Q: What is the target, and where does the binder sit?

A: It is human tyrosine-protein phosphatase non-receptor type 20 (PTPN20). The binder, a nanobody, sits on a site made mostly of loops, with a short stretch of helix. All structures and binding effects here are computed, not measured.

Q: The target sequence is: IMQEFMALELKNLPGEFNSGNQPSNREKNRYRDILPYDSTRVPLGKSKDYINASYIRIVNCGEEYFYIATQGPLLSTIDDFWQMVLENNSNVIAMITREIEGGIIKCYHYWPISLKKPLELKHFRVFLENYQILQYFIIRMFQVVEKSTGTSHSVKQLQFTKWPDHGTPASADSFIKYIRYARKSHLTGPMVVHCSAGIGRTGVFLCVDVVFCAIVKNCSFNIMDIVAQMREQRSGMVQTKEQYHFCYDIVLEV

The starting nanobody is: EVQLVESGGGVVQPGGSLRLSCAASGFTVSDYELYWYRQAAGIERELIASITSGGSTNYVDSVKGRFTISRDNSENTMYLQMNSLRAEDTGLYYCVKGYRSGYDSRYYLDYWGQGTLVTVSS

Backbone model:
């Protein structure tokens, strides 16, 4: 496992970060050193505006699994985030972070606080229709209305709240249930998956989701290959050796 | 284009108060870590106060209890309230924007304002 992670770290991947490094876009990044590749970044609208987000397509046993890996929204990028979700017809958002961890904002609160008052954005109105608080994740159902057309879209957000400030969960069971629920909830478009930077916990989620799908279909899988595919499409996916090891730990429990 | 413009400096007697402002453009102040640095004549610039994106504040010991860093999202402005001013507080005060790396705990300084002069004298 350690030798595999070191090999992934040493691999020299071609790719450019010109869009994220443009002066006009630098302040749209939560972390200045975590950027999407130009070739796989998610464009916004007809002008292909910038958001720190990457399309990820993972192929295993002839099946393709499609995701958007993105950073936790900044206050200044909340409108862009909802535009991305709607333009890609995504119905699931998997959020693998609390808003504040260790006194640092990891993700801005980009959804409406209460059932009574919608979130008013420049181009959208987001309604919280209902929610359910479970032991280890929160389910929120949103209705998103585009102001100019009146068109509405249903989006389910699943916030995993039990990832520790440091390291990985001591027990894989709660995260396994979370991932299975997210996959069961998927209907349309790529799953939108984010943590704070959109590479660490997000990478673990994508890897394990693909493995679970492979197990259900009695297909082979290779965790190193899955992570290598992700890293070709967003730099640094599965950020630490502990997170990489956790991918194996989860699989052994299934 | 990122710009930071300080104002509110001036001449004040010992024990007095001043409020410095840093008007920001080209970014949203609540998305970033912001800093106040000061430079007295013949001395290197020193960090005196900081505020994280989450609102956590830190101060150097010499200003704790006397200075308060804050921000106002609606005005896109950072402030430094300076109370109980002393002669050693005299200097040029800079507003600085930084960020944290996604891979380590280090912070980096991006942009600096022009500075605003504070003189504490009787």
């Amino acid at each position: 496992i350690m030798q595999e992670f070191m090999a992934l770290e040493l691999k020299n991947l071609p790719g450019e970060f010109n869009s994220g490094n443009q002066p006009s876009n630098r302040e749209k990044n939560r972390y200045r050193d975590i950027l999407p590749y130009d070739s796989t970044r998610v464009p916004l609208g007809k002008s292909k505006d910038y958001i720190n987000a990457s399309y990820i397509r993972i192929v295993n046993c002839g099946e393709e699994y499609f995701y958007i890996a993105t950073q936790g929204p900044l206050l200044s990028t909340i409108d862009d985030f909802w535009q991305m979700v709607l333009e890609n017809n995504s119905n699931v958002i998997a959020m693998i972070t609390r808003e504040i961890e260790g006194g640092i904002i990891k993700c801005y609160h980009y959804w409406p606080i209460s059932l009574k008052k919608p979130l008013e954005l420049k181009h959208f109105r987001v309604f919280l229709e209902n929610y359910q608080i479970l032991q280890y994740f929160i389910i929120r159902m949103f209705q998103v209305v585009e102001k100019s057309t009146g068109t509405s879209h249903s989006v389910k957000q699943l916030q995993f709240t039990k990832w520790p400030d440091h390291g990985t969960p001591a027990s894989a069971d709660s995260f396994i249930k979370y991932i299975r629920y997210a996959r069961k909830s998927h209907l349309t478009g790529p799953m939108v998956v984010h943590c704070s930077a959109g590479i660490g916990r997000t990478g673990v989620f994508l890897c394990v989701d693909v493995v679970f799908c492979a197990i259900v279909k009695n297909c082979s899988f290779n965790i190193m290959d899955i992570v290598a595919q992700m890293r070709e499409q967003r730099s640094g996916m599965v950020q630490t050796k502990e997170q990489y090891h956790f991918c194996y730990d989860i699989v052994l429990e299934v | 284009e990122v710009q930071l413009v300080e104002s509110g400096g001036g001449v004040v007697q010992p024990g007095g108060s001043l409020r410095l402002s840093c008007a920001a453009s080209g970014f949203t102040v609540s998305d970033y870590e912001l800093y106040w640095y000061r430079q007295a004549a013949g001395i290197e610039r020193e960090l005196i106060a900081s505020i994280t994106s989450g609102g956590s504040t830190n101060y150097v010991d010499s200003v704790k209890g006397r200075f308060t860093i804050s921000r106002d999202n609606s005005e896109n402005t950072m402030y430094l309230q300076m109370n109980s001013l002393r002669a050693e507080d005299t200097g040029l005060y800079y507003c600085v924007k930084g960020y944290r790396s996604g891979y380590d705990s280090r912070y980096y300084l991006d942009y600096w304002g022009q500075g605003t002069l504070v003189t504490v004298s009787s």

Numbering sequentially along each chain, does D31E bring about stronger predicted binding than the starting design has?

A: Binder Asp31, in CDR1, rests against target Leu74 and hydrogen-bonds to the Leu75 and Ser76 backbone and the Ser76 side chain. With the change, predicted binding weakens. No reliable pose emerges, so it is only a guess that the longer side chain fits poorly here.

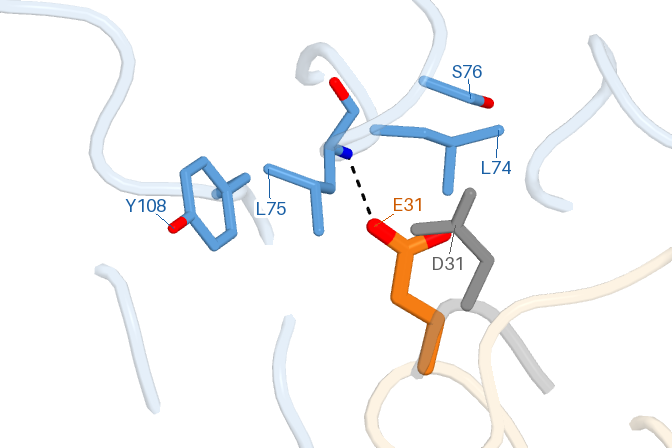
D31E is shown near target Leu74, Leu75 and Ser76, with the old side chain gray, the new one orange and target residues blue. Throughout, dashed lines are the polar contacts of just the one model drawn; the text goes by what most predictions agree on, which may be fewer bonds.

Q: How would you characterise the impact of T28Y/D31S/Y108H on the bound state?

A: Binder Thr28 touches target Leu75, Asp31 holds the same loop, and binder Tyr108 has no steady partner. The modelled bound state is destabilised. The pose is too uncertain to read; serine may lose aspartate's hydrogen bonds, but no change is isolated.

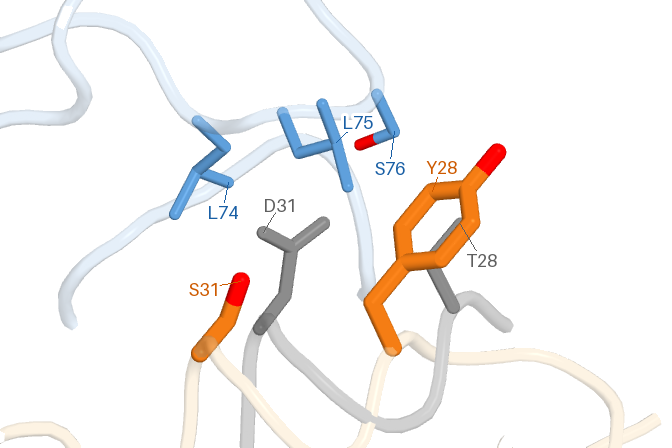
D31S and T28Y are shown beside target Leu74, Leu75 and Ser76.

Q: Tell me whether S53D/G102Y affects how the nanobody is predicted to bind.

A: Binder Ser53, in CDR2, grazes target Ile105, while Gly102, in CDR3, hydrogen-bonds through its backbone to target Asp33 and Gln239. Predicted binding improves greatly, and this becomes the working design.

Asp53 now packs against target Ile105. Tyr102 keeps the backbone bond to Asp33, hydrogen-bonds to Gln239 and nestles among target Tyr31, Ile34, Ala197 and Ile199. Binder Tyr103 gives up Ile199 and gains a backbone bond to Asp33. The new ring probably fills a largely hydrophobic pocket that glycine leaves empty, though either change may contribute.

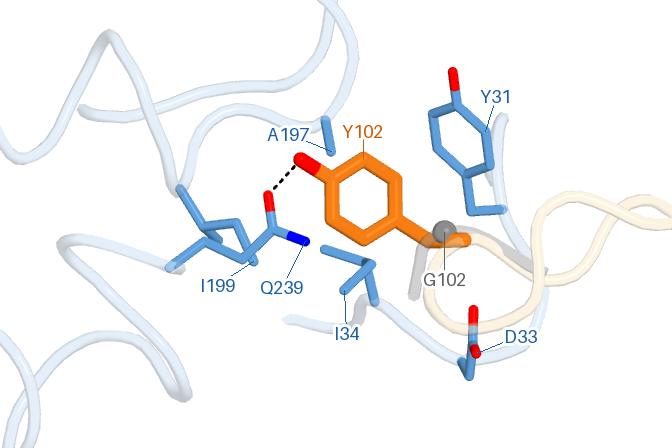
G102Y is shown with target Tyr31, Asp33, Ile34, Ala197, Ile199 and Gln239.

Q: Classify the effect of D31E/G54S/Y111H on computed binding as increased, decreased or unchanged.

A: Binder Asp31 holds the target's Leu74 to Ser76 loop, Gly54 brushes target Ile105, and Tyr111 just reaches target Arg26 and Glu27. Predicted binding is decreased.

Glu31 keeps the loop's hydrogen bonds, Ser54 meets Ile105 and bonds to the target Gly103 backbone, and His111 has no steady contact. Although other contacts form, binder Asp110 loses its salt bridge to target Arg32, which may outweigh them.

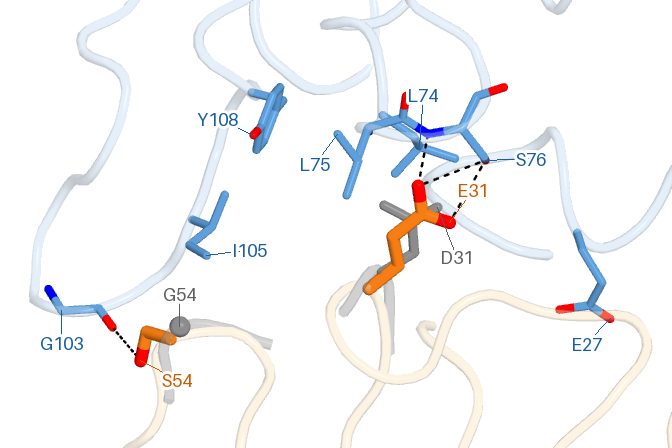
D31E and G54S are shown with target Leu74, Leu75, Ser76, Gly103 and Ile105.

Q: Explain whether the D31E/D53S/Y108H candidate is expected to gain or lose affinity compared with the working design.

A: Binder Asp31 bonds to target Leu75 and Ser76, Asp53 lies against target Ile105, and binder Tyr108 makes no lasting contact. The candidate is predicted to lose a great deal of affinity.

Glu31 retains the hydrogen bonds and His108 stays unengaged, but Ser53 hardly reaches Ile105. Binder Phe27 and Tyr32 also stop packing against target Glu27. Removing Asp53 is a plausible cause, though it is not isolated.

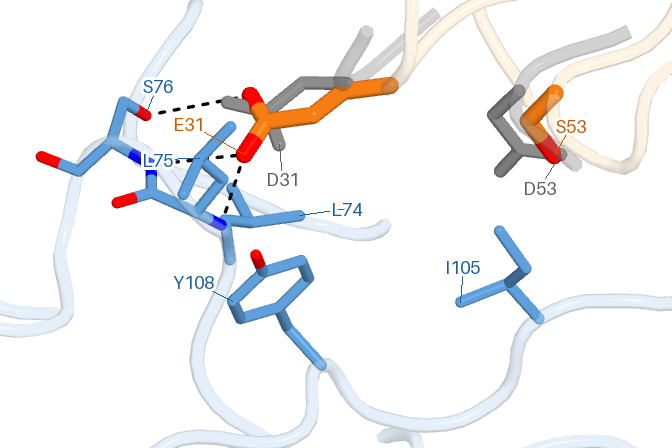
D31E and D53S are shown with target Leu74, Leu75, Ser76 and Ile105.

Q: Does D31S/D53S/Y108H bring about stronger predicted binding than that of the working design?

A: The same binder residues are replaced: Asp31 on the target's Leu74 to Ser76 loop, Asp53 on target Ile105, and the unengaged Tyr108. No, predicted binding weakens sharply. There is no trustworthy pose to explain it, but both aspartates contact the target, so losing them together may loosen CDR1 and CDR2 at once.

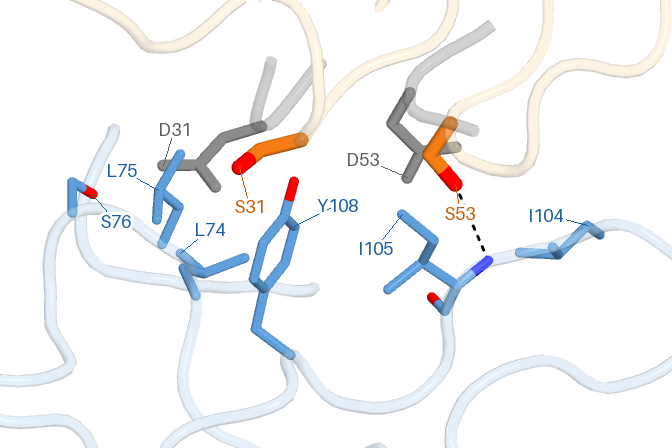
D31S and D53S are shown with target Leu74, Leu75, Ser76, Ile104 and Ile105.

Q: How would you characterise the impact of D31E/Y107W on the bound state?

A: Binder Asp31 touches target Leu74 and bonds to Leu75 and Ser76, while Tyr107, in CDR3, has no steady partner. The modelled bound state is stabilised, and both changes enter the working design.

Glu31 keeps the hydrogen bonds and packs against all three loop residues. Trp107 makes no steady contact, and binder Tyr32 loses a hydrogen bond to target Glu27. Since D31E alone weakens predicted binding in the starting design, the gain may depend on Trp107 or on the changes already carried. The contacts don't settle which.

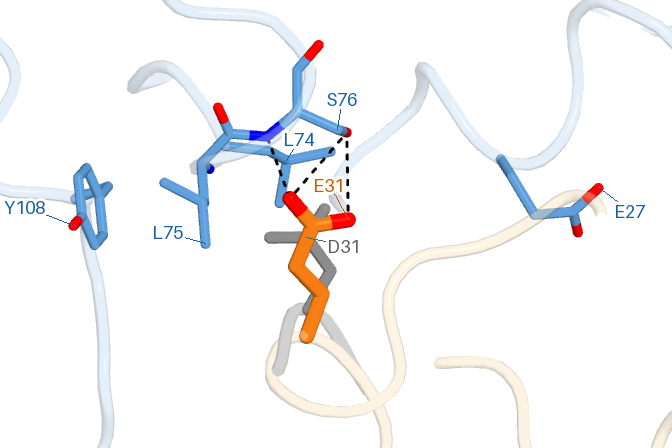
D31E is shown with target Glu27, Leu74, Leu75 and Ser76.

Q: Tell me whether E31S/D53S/W107Y affects modelled binding.

A: Binder Glu31 lies along the target's Leu74 to Ser76 loop, Asp53 meets target Ile105, and Trp107 has no regular contact. Predicted binding becomes far weaker, with no dependable pose. Every candidate returning position 53 to serine fares much worse, which suggests Asp53 matters, but each also alters position 31 and a CDR3 residue.

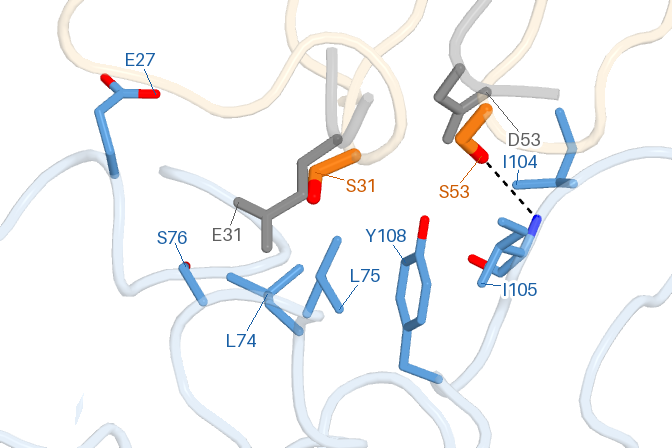
E31S and D53S are shown with target Leu74, Leu75, Ser76, Ile104 and Ile105.

Q: Would you classify computed binding with G54S/S56Y as increased, decreased or unchanged?

A: In the binder's CDR2, Gly54 skims target Ile105 and Ser56 has no steady partner. Predicted binding is essentially unchanged, so the working design stays.

Ser54 packs against Ile105 and hydrogen-bonds to the backbone of target Gly103, which Tyr56 only grazes. The new bond may merely replace one to water.

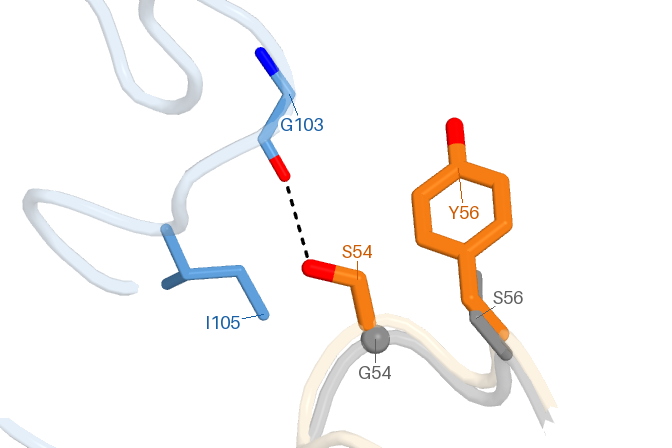
G54S and S56Y are shown with target Gly103 and Ile105.

Q: Explain whether the S105E candidate is expected to gain or lose affinity.

A: Binder Ser105, in CDR3, has no steady target contact. The candidate gains predicted affinity and becomes the working design. Glu105 has no steady contact either, so the contacts don't explain the gain. Longer-range electrostatics or an effect on loop shape is possible.

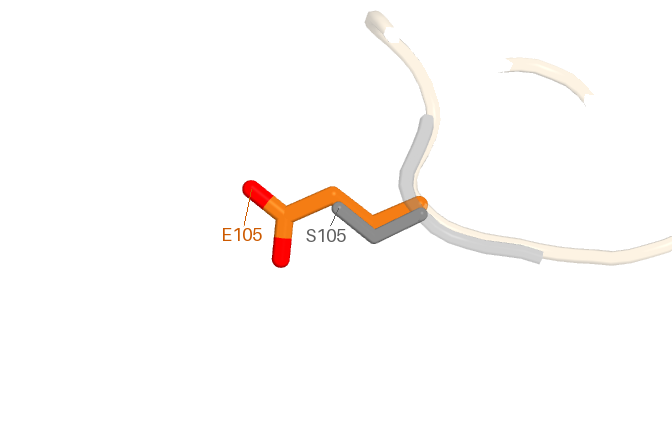
S105E is shown with no target residue close enough to be drawn.

Q: Does T28I/S101T/Y108H bring about stronger predicted binding than that of the working design?

A: Binder Thr28 now only brushes target Leu75 and Ser76, Ser101 hydrogen-bonds to target Asp33, and binder Tyr108 is unengaged. No; predicted binding roughly matches the working design, which is kept.

Ile28 packs against Leu75 and Ser76, Thr101 trades the hydrogen bond for packing, and His108 finds no partner. Binder Tyr103 shifts its packing from Asp33 to target Ile199, and Phe27 leaves target Glu27. Gains and losses may balance.

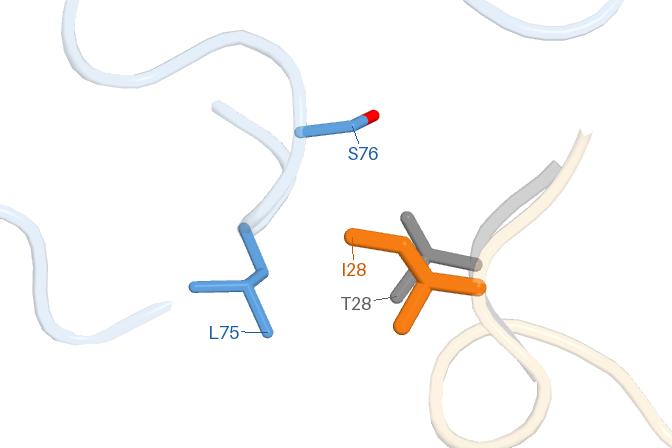
T28I is shown with target Leu75 and Ser76.

Q: How would you characterise the impact of T28I alone?

A: Binder Thr28 makes only glancing contact with target Leu75 and Ser76. The modelled bound state is about as stable as before, and the change is not kept. Isoleucine sits more snugly against both residues, but that extra hydrophobic contact apparently adds little.

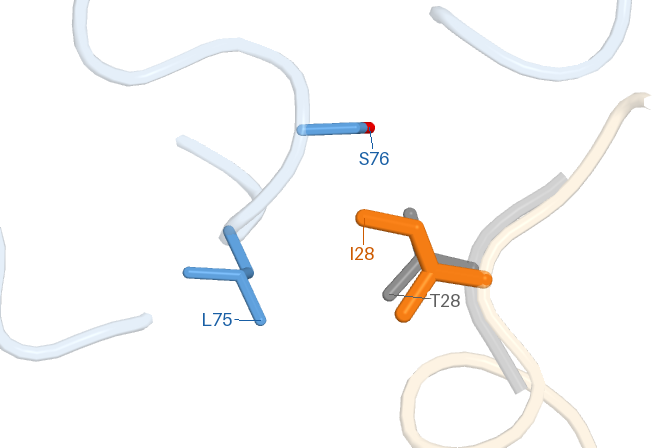
T28I is shown beside target Leu75 and Ser76.

Q: Tell me whether T28I/S101T affects modelled binding.

A: Binder Thr28 skims target Leu75 and Ser76, and Ser101 bonds to target Asp33. The pair doesn't appear to affect predicted binding, so the working design stands.

Ile28 and Thr101 pack against those same partners, without the hydrogen bond. Binder Tyr103 again shifts to target Ile199, while Phe27 and Tyr32 lose packing with target Glu27. The outcome is alike with or without Y108H, suggesting that change matters little here.

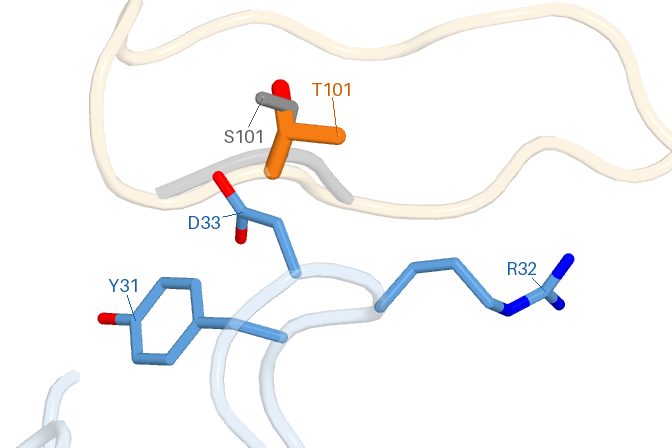
S101T is shown with target Tyr31, Arg32 and Asp33.

Q: Classify the effect of S101T alone on computed binding as increased, decreased or unchanged.

A: Binder Ser101 offers a hydrogen bond to target Asp33. Predicted binding is about unchanged, and serine stays.

Thr101 packs against Asp33 instead, and binder Asp104 comes near that like charge. Binder Phe27 loses target Glu27, while Tyr103 swaps packing against Asp33 for target Ile199. The new packing may compensate for the lost bond.

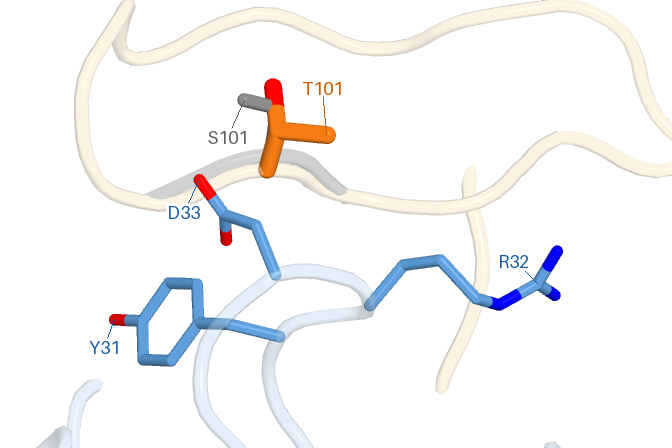
S101T is shown beside target Tyr31, Arg32 and Asp33.

Q: Which design is best overall?

A: The one carrying D31E/S53D/G102Y/S105E/Y107W. It is predicted to bind far better than the start, with a confidently modelled interface.

Its sequence is: EVQLVESGGGVVQPGGSLRLSCAASGFTVSEYELYWYRQAAGIERELIASITDGGSTNYVDSVKGRFTISRDNSENTMYLQMNSLRAEDTGLYYCVKGYRSYYDERWYLDYWGQGTLVTVSS

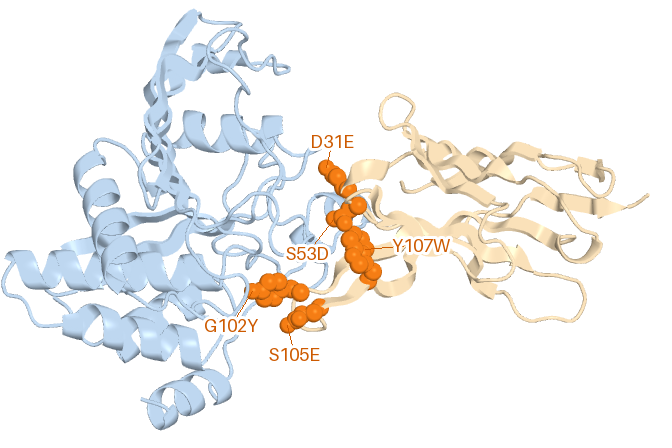
The whole final complex is shown with the target pale blue, the binder pale orange and the side chains that differ from the start as orange spheres.

Q: What does this target want from a binder?

A: The predictions favor tyrosine at binder position 102, among target Tyr31, Ile34, Ala197, Ile199 and Gln239, together with aspartate at 53 against target Ile105. That pair brings the largest predicted gain. Binder residues 99 to 103 run along target Arg32 and Asp33, with serine or threonine acceptable at 101. Salt bridges join binder Lys97 to target Glu27 and binder Asp110 to target Arg32, and the binder's aromatic Phe27 and Tyr32 also rest against Glu27.

The predictions also favor an acidic side chain at binder position 31 to accept hydrogen bonds from target Leu75 and Ser76, with glutamate's merit depending on context. Binder Glu105 and Trp107 belong to the favored design without steady contacts. Extra contact from Ile28 or the Ser54 and Tyr56 pair brings no predicted gain. Avoid combinations that put serine at 31, return 53 to serine or break the Asp110 salt bridge.